The target is a nuclear transport factor 2 family protein from Mesorhizobium sp.

Target sequence: MEAQVRKLFERYEQQLAGDADMDEVASAYACAFIAASPAGVMVGKNDDQLRQVMEQGYAHYRAIGMKEMRIRAVRVSPIDEHHCVAHVAWTSSYARKDRPDVTIDFDVHYLVQKLGGEPKIFGWVSGDEQEVLRKHGVV

Starting nanobody (VHH), numbered sequentially: EVQLVESGGGLVQAGGSLRLSCVASGITDFSLIMAWYRQPPGNERDWVATIFFWIEYYADSVKGRFTVSRDNAKNTLYLQMNSLEPEDTATYYCWDYYYDIWGQGTLVTVSS

This is the structural model for those sequences.
Amino acid sequence: MEAQVRKLFERYEQQLAGDADMDEVASAYACAFIAASPAGVMVGKNDDQLRQVMEQGYAHYRAIGMKEMRIRAVRVSPIDEHHCVAHVAWTSSYARKDRPDVTIDFDVHYLVQKLGGEPKIFGWVSGDEQEVLRKHGVV
Amino acid sequence: EVQLVESGGGLVQAGGSLRLSCVASGITDFSLIMAWYRQPPGNERDWVATIFFWIEYYADSVKGRFTVSRDNAKNTLYLQMNSLEPEDTATYYCWDYYYDIWGQGTLVTVSS
Repeated sequence: MEAQVRKLFERYEQQLAGDADMDEVASAYACAFIAASPAGVMVGKNDDQLRQVMEQGYAHYRAIGMKEMRIRAVRVSPIDEHHCVAHVAWTSSYARKDRPDVTIDFDVHYLVQKLGGEPKIFGWVSGDEQEVLRKHGVV
Repeated sequence: EVQLVESGGGLVQAGGSLRLSCVASGITDFSLIMAWYRQPPGNERDWVATIFFWIEYYADSVKGRFTVSRDNAKNTLYLQMNSLEPEDTATYYCWDYYYDIWGQGTLVTVSS
């Protein structure tokens, strides 16, 4: 399972490196998911309305200068034969007008399931991304 | 039954401000993804702003003038509209992602 989970995140990183294809990004996710952060918990479905919200979000990050997101490390913690936690260390970079680029490190912990097909993300836990962006002067 | 009710619309002169409210009722869990849309007279519904968890996204046409926010204790979504222009004239709708429901809308008319 660990090898396939690492490939999942390699593909996910590649989709985020340029012009994102939201259909390809969505293909990494299960049909339903739970997301959590210090601000709360959300339940969602991997449907067309979620794609619309994701496109709004992607456009926002590009508008504030996001250039790329890159993985620094993946650590896999097994739960059982079909489930694990993928601890992913991300670095994002932002262009700023008349200033040097900024890089921001953050971690996301993904819940991953593999039942017989490709592994799928069915949840994640993240930090307060907006606060980090604000502290670095990106927003 | 979950319902969204918008309020706060009205007639305002160009350059003025309005604050719209969208009160959600019948909700047992707080929705973290909500949005404002608007429908100008005779046109299609256009996206205005989305709140995704605590992250705020804005259409280019309203960035810097409008602010979306949420009061979790009141299950209320807000849209603060400043520096209003006649082209902001529209019926404004609140949308909840999880329940996939719309409010009935509140009319904003901006006069020159």

All structures here, and all gains, losses and ties in binding, are computed rather than measured.

## Candidate 1

I33R/W95H/Y98I changes the binder's I33 (CDR1), which touches target M42 and V53, and its W95 and Y98 (CDR3), which cover target Q49, V53 and V43. The combination is predicted to be unfavorable for binding. No reliable complex emerges; arginine may be poorly suited to the nonpolar surface beside binder position 33.

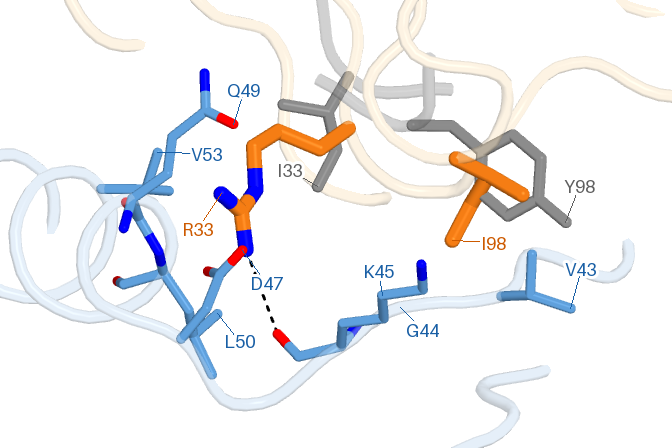
I33R and Y98I, with old side chains gray, new ones orange and target residues, including V43, Q49 and V53, blue. Each close-up shows one of several predicted models, with close polar atoms joined by dashes; only those that persist from model to model count as bonds in the text.

## Candidate 2

Y98W enlarges the CDR3 ring resting on target V43. Introduced into the binder, it compromises predicted affinity. Its placement is uncertain, but the indole may fit poorly with the loops as they stand.

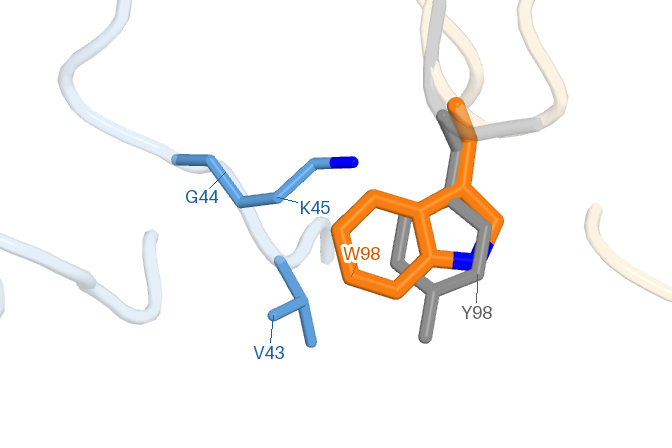
Y98W beside target V43, G44 and K45.

## Candidate 3

Y57V/Y97F replaces two tyrosines. Binder Y57 (CDR2) lies along target helix residues Q56, G57 and H60, while binder Y97 (CDR3) touches target G44, Q49 and L50 and hydrogen-bonds to the K45 backbone. The modelled interaction suffers. New contacts are unresolved, though losing a ring and a hydroxyl could both contribute.

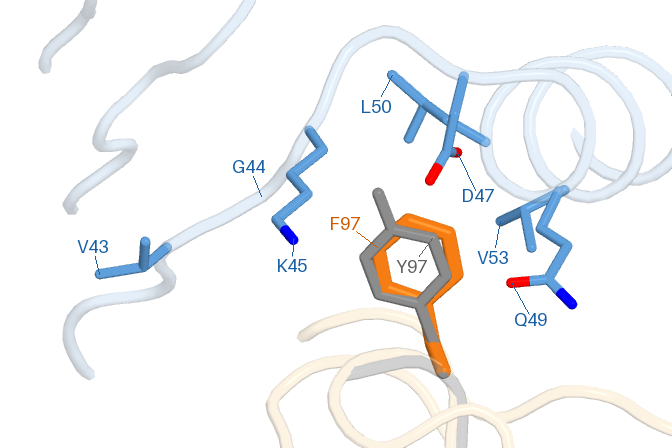
Y97F, laid onto the earlier design's pose, near target K45, Q49 and L50.

## Candidate 4

I33L/Y57H/Y98L alters all three CDRs, where they meet target M42 and V53, the helix around Q56, and V43, respectively. The variant is expected to bind less strongly than the best design so far. Without a dependable structure, the cause stays open.

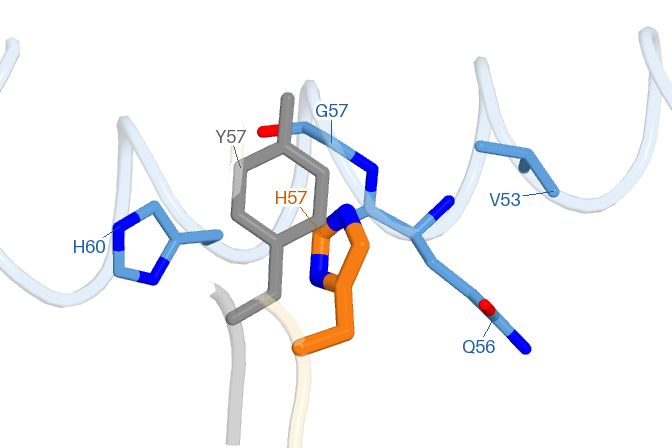
Y57H near target Q56, G57 and H60.

## Candidate 5

Y57N/Y97R puts an amide and a positive charge where tyrosines meet target Q56 and Q49. The result is a decline in predicted binding. The binder has no well-defined position, and these polar groups may cover the helix less well.

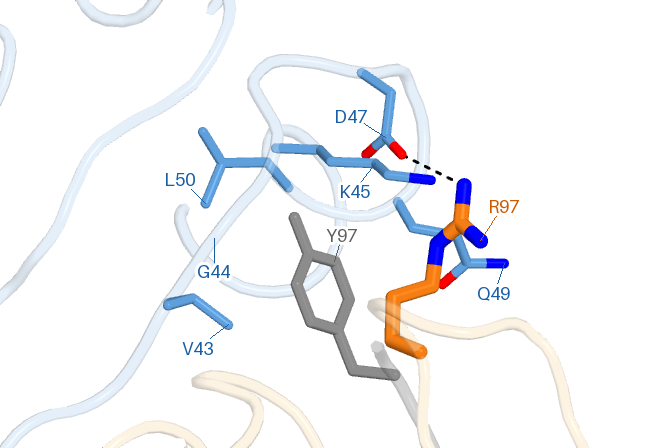
Y97R near target K45, D47 and Q49.

## Candidate 6

L32Y/W95T enlarges the CDR1 leucine touching target G40, V41 and M42, and trims the tryptophan on target Q49 and V53. Computed binding strength shrinks. The arrangement is uncertain; tyrosine might crowd the target strand.

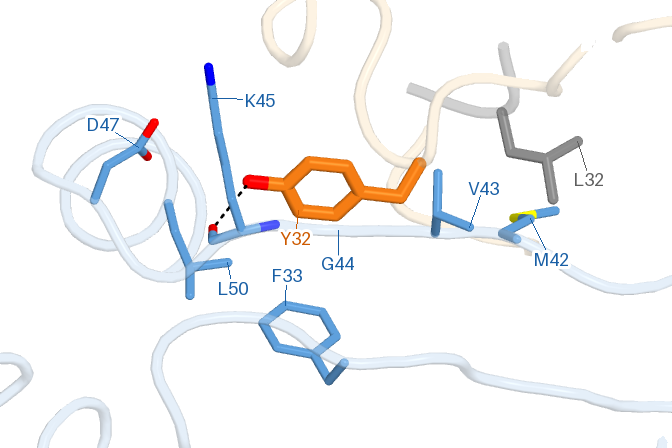
L32Y near target F33, M42 and V43.

## Candidate 7

F53N/W95T removes the CDR2 ring on target A35 and M42 along with the tryptophan on target Q49 and V53. The pair is predicted to be roughly neutral for binding and is not kept.

Binder N53 only grazes target M42, and T95 has no lasting partner. However, the binder shifts: its F30 and L32 form backbone hydrogen bonds with target V43, and L32 reaches target F33. These gains may offset the missing rings and lost framework contacts with target Q56.

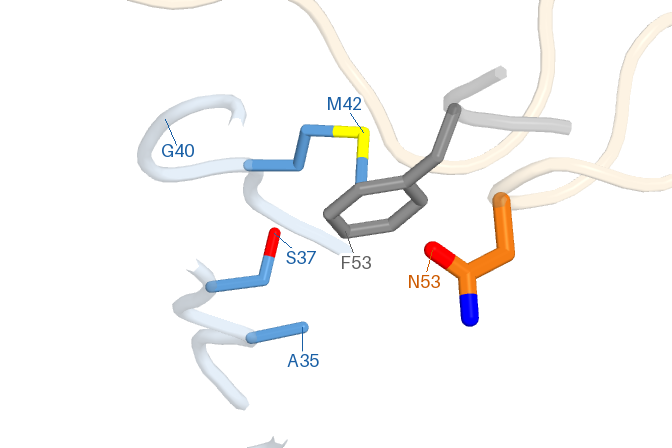
F53N near target A35, S37 and M42.

## Candidate 8

I55V shortens a CDR2 residue that only brushes target Y61, E129 and Q130. Predicted affinity improves, making this the best design so far. Valine settles against target Q130, perhaps because the smaller side chain fits more easily, although binder Y37 loses its hydrogen bond to target Q56.

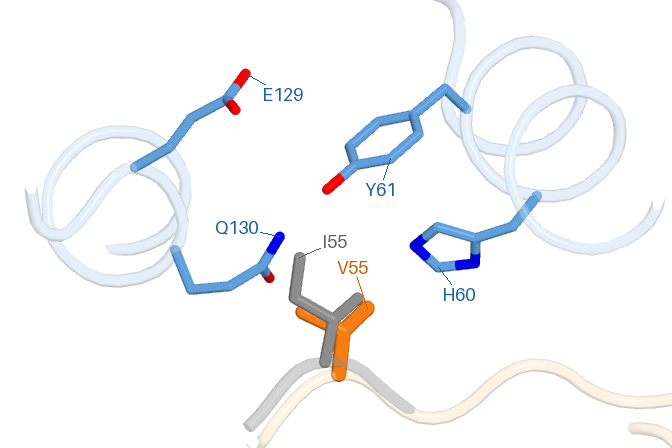
I55V near target Y61, E129 and Q130.

## Candidate 9

With I55V carried forward, F53L/Y98N removes one ring from target A39 and M42 and another from target V43. The modelled interaction suffers greatly. No trustworthy placement results, and reduced nonpolar coverage of the target strand is a plausible cause.

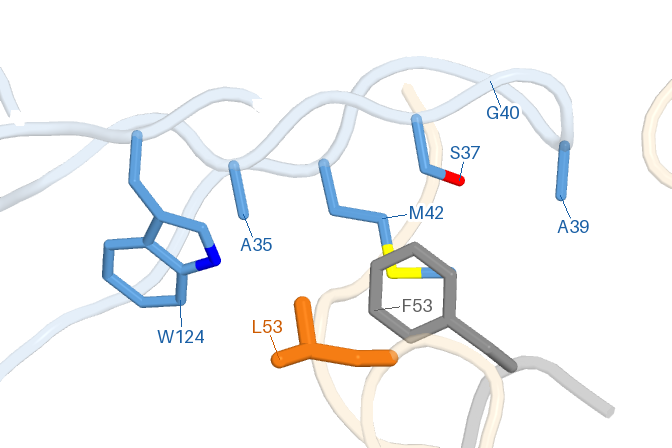
F53L near target A35, A39 and M42.

## Candidate 10

Y98W again enlarges the ring on target V43, now alongside binder V55. It is predicted to be unfavorable for binding. The complex is poorly defined, suggesting that I55V does not help accommodate the indole.

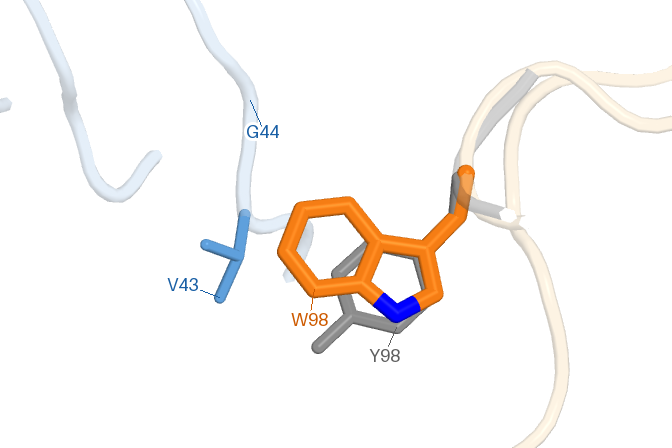
Y98W beside target V43 and G44.

## Candidate 11

F30L/F52W/Y57T changes binder F30 (CDR1), which has no stable contact, F52 (CDR2) on target V53, and Y57 on target Q56, G57 and H60. The variant is expected to bind far less strongly than the best design so far. Its contacts are unresolved; redistributing bulk along the helix may spoil the fit.

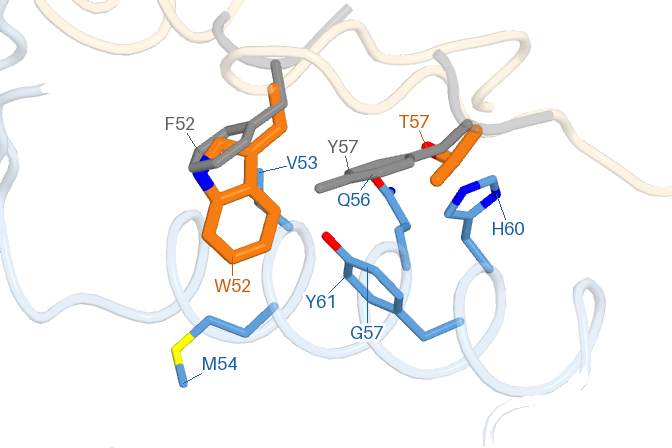
Y57T and F52W near target V53, Q56 and H60.

## Candidate 12

V55S/Y97F makes the residue on target Q130 polar and strips the hydroxyl from the tyrosine bonded to target K45. What follows is a steep decline in predicted binding. No reliable structure is available, but weaker packing and a lost hydrogen bond could both matter.

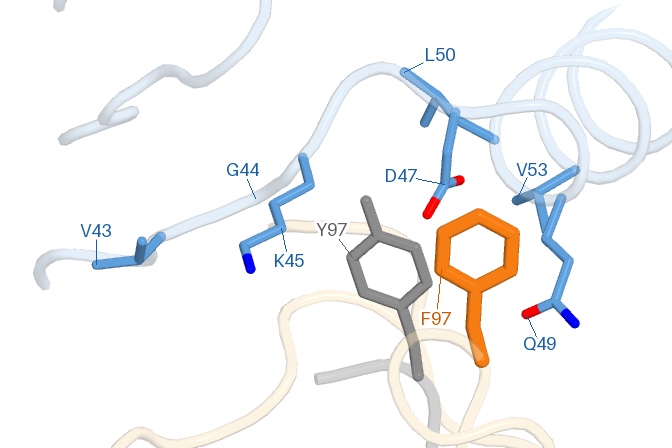
Y97F near target G44, K45 and Q49.

## Candidate 13

F52M/F53Y/D100E alters the CDR2 rings on target V53, A39 and M42, and lengthens the CDR3 aspartate hydrogen-bonded to target Q49. Computed binding strength shrinks sharply. The binder cannot be placed with confidence, so contacts do not explain the cost of these fairly conservative mutations.

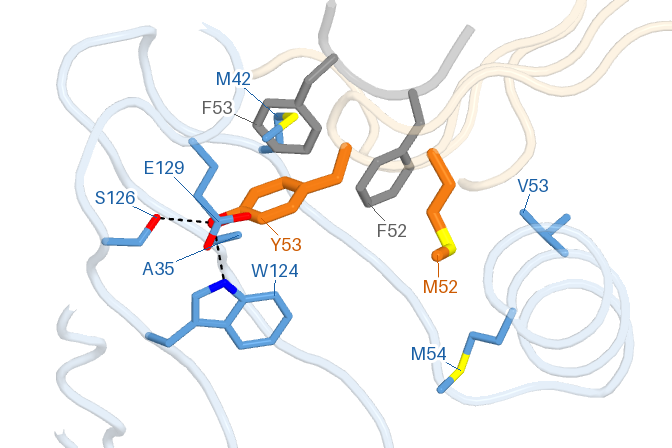
F53Y and F52M near target A35, M42 and V53.

## Candidate 14

L32F/Y57R replaces the leucine on target G40 and V41 and the tyrosine on target Q56, G57 and H60. The pair is predicted to be highly unfavorable for binding. The geometry is uncertain; either a ring against the strand or a charge against the helix might be responsible.

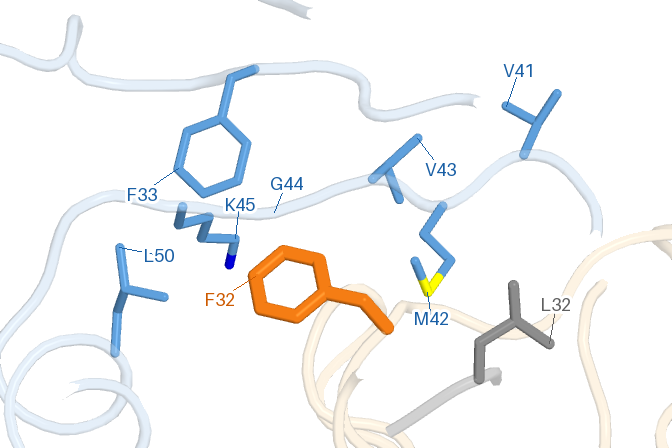
L32F near target F33, V41 and M42.

## Candidate 15

Y57L/Y97D exchanges the tyrosine on target Q56, G57 and H60 and the one on target G44, K45, Q49 and L50. Predicted affinity is greatly improved, and both mutations are kept.

Binder L57 contacts target V53 and Q56. Binder D97 touches target Q49 and hydrogen-bonds through its backbone to target K45, despite lying near the like-charged target D47. The binder shifts, pairing its F30 and L32 backbones with target V43 and moving L32 from target G40 and V41 to F33. The gain may come from achieving candidate 7's strand pairing while retaining binder F53 and W95, but neither mutation can be credited alone.

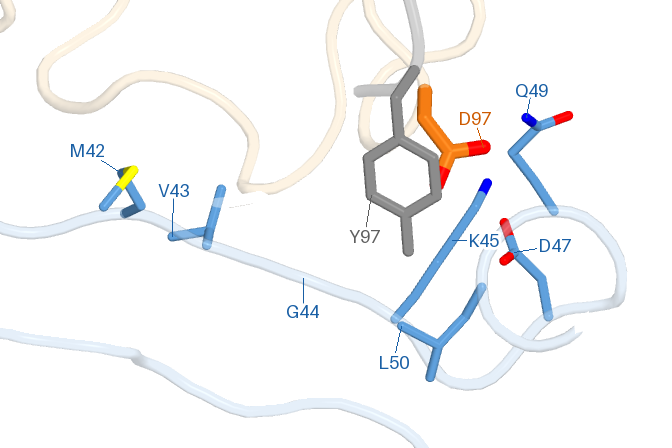
Y97D near target K45, D47 and Q49.

## Candidate 16

L32Y/F52Y/W95L changes the leucine now among target F33, M42 and G44, the ring on target L50, V53 and M54, and the tryptophan on target Q49. The modelled interaction suffers heavily. No clear arrangement emerges, possibly because the tyrosines push hydroxyls into nonpolar surroundings.

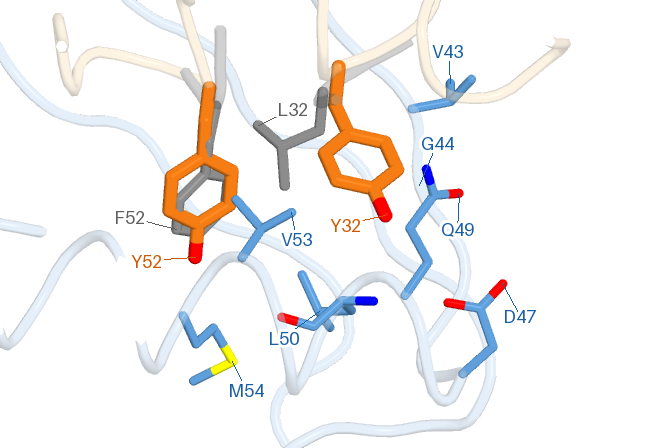
L32Y and F52Y near target G44, L50 and V53.

## Candidate 17

F30D/W54F/Y98W alters binder F30, backbone-paired with target V43; W54 (CDR2), which touches target Y61, Q130 and L133 and hydrogen-bonds to E129; and Y98, along target V43 to K45. The variant is expected to bind more strongly than the best design so far, and replaces it.

Binder D30 keeps the pairing and adds target M42, while F54 lies against target S37, A39, D128 and Q130. Binder W98 preserves the tyrosine's contacts, and F53 gains target W124. The shifted binder may now accommodate W98, or the other mutations may outweigh its cost.

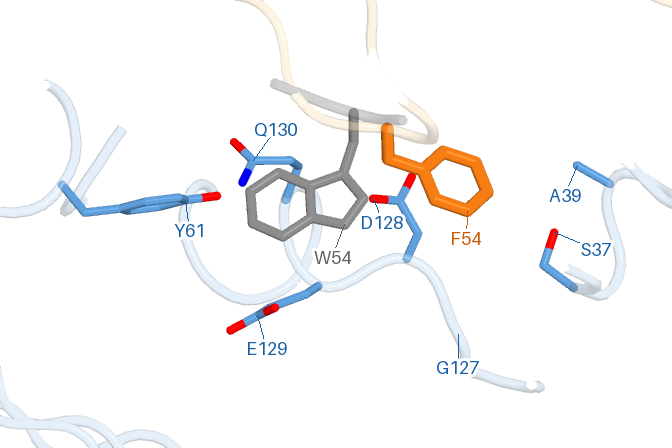
W54F near target S37, A39, D128 and Q130.

## Candidate 18

D29F/F53V/D97S changes the CDR1 aspartate on target V43, the ring on target A35, S37, M42 and W124, and the aspartate at target K45 and Q49. It brings a large decline in predicted binding. Binder F29 still touches target V43, but V53 retains only target M42, and S97 merely skims target K45. Thinner contact at those two sites probably contributes.

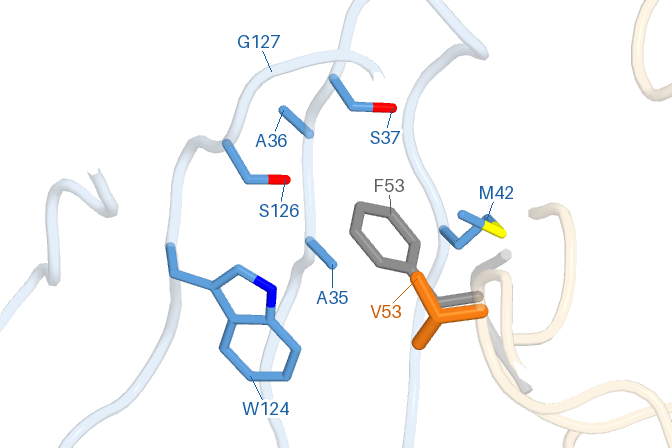
F53V near target A35, M42 and W124.

## The resulting design

Candidate 17 is the overall best, carrying F30D/W54F/I55V/Y57L/Y97D/Y98W. It is predicted to bind far better than the start, with a confidently modelled interface.

Final sequence: EVQLVESGGGLVQAGGSLRLSCVASGITDDSLIMAWYRQPPGNERDWVATIFFFVELYADSVKGRFTVSRDNAKNTLYLQMNSLEPEDTATYYCWDDWYDIWGQGTLVTVSS

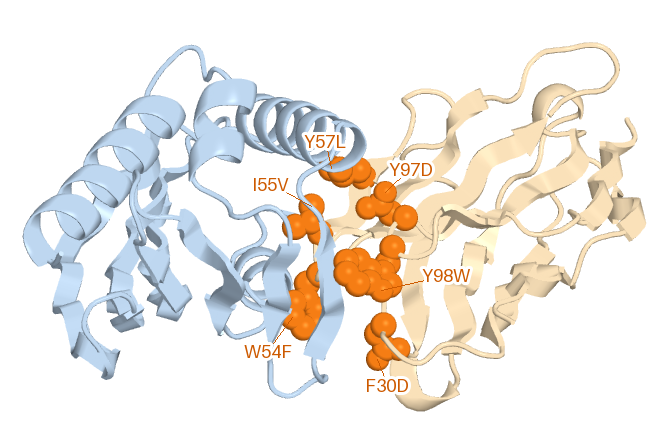
The final complex, with the target pale blue, the binder pale orange and mutated side chains as orange spheres.

## What the target wants

The predictions favor backbone pairing of binder positions 30 and 32 with target V43, surrounded by nonpolar contacts. Binder L32 and F53 cover target M42 and W124, while binder I33, F52, L57 and W95 line the helix from target Q49 to H60.

Valine is preferred to isoleucine at binder position 55, the only gain isolated to one mutation. Leucine at 57 and aspartate at 97 are favored together, as are aspartate at 30, phenylalanine at 54 and tryptophan at 98.

The predictions argue against aromatics at binder position 32, replacing I33 or F52, and removing the rings at 53 or 98, although this evidence comes from combined mutations. Context also matters: Y98W alone lowers predicted binding before the binder shifts, yet belongs to the best design.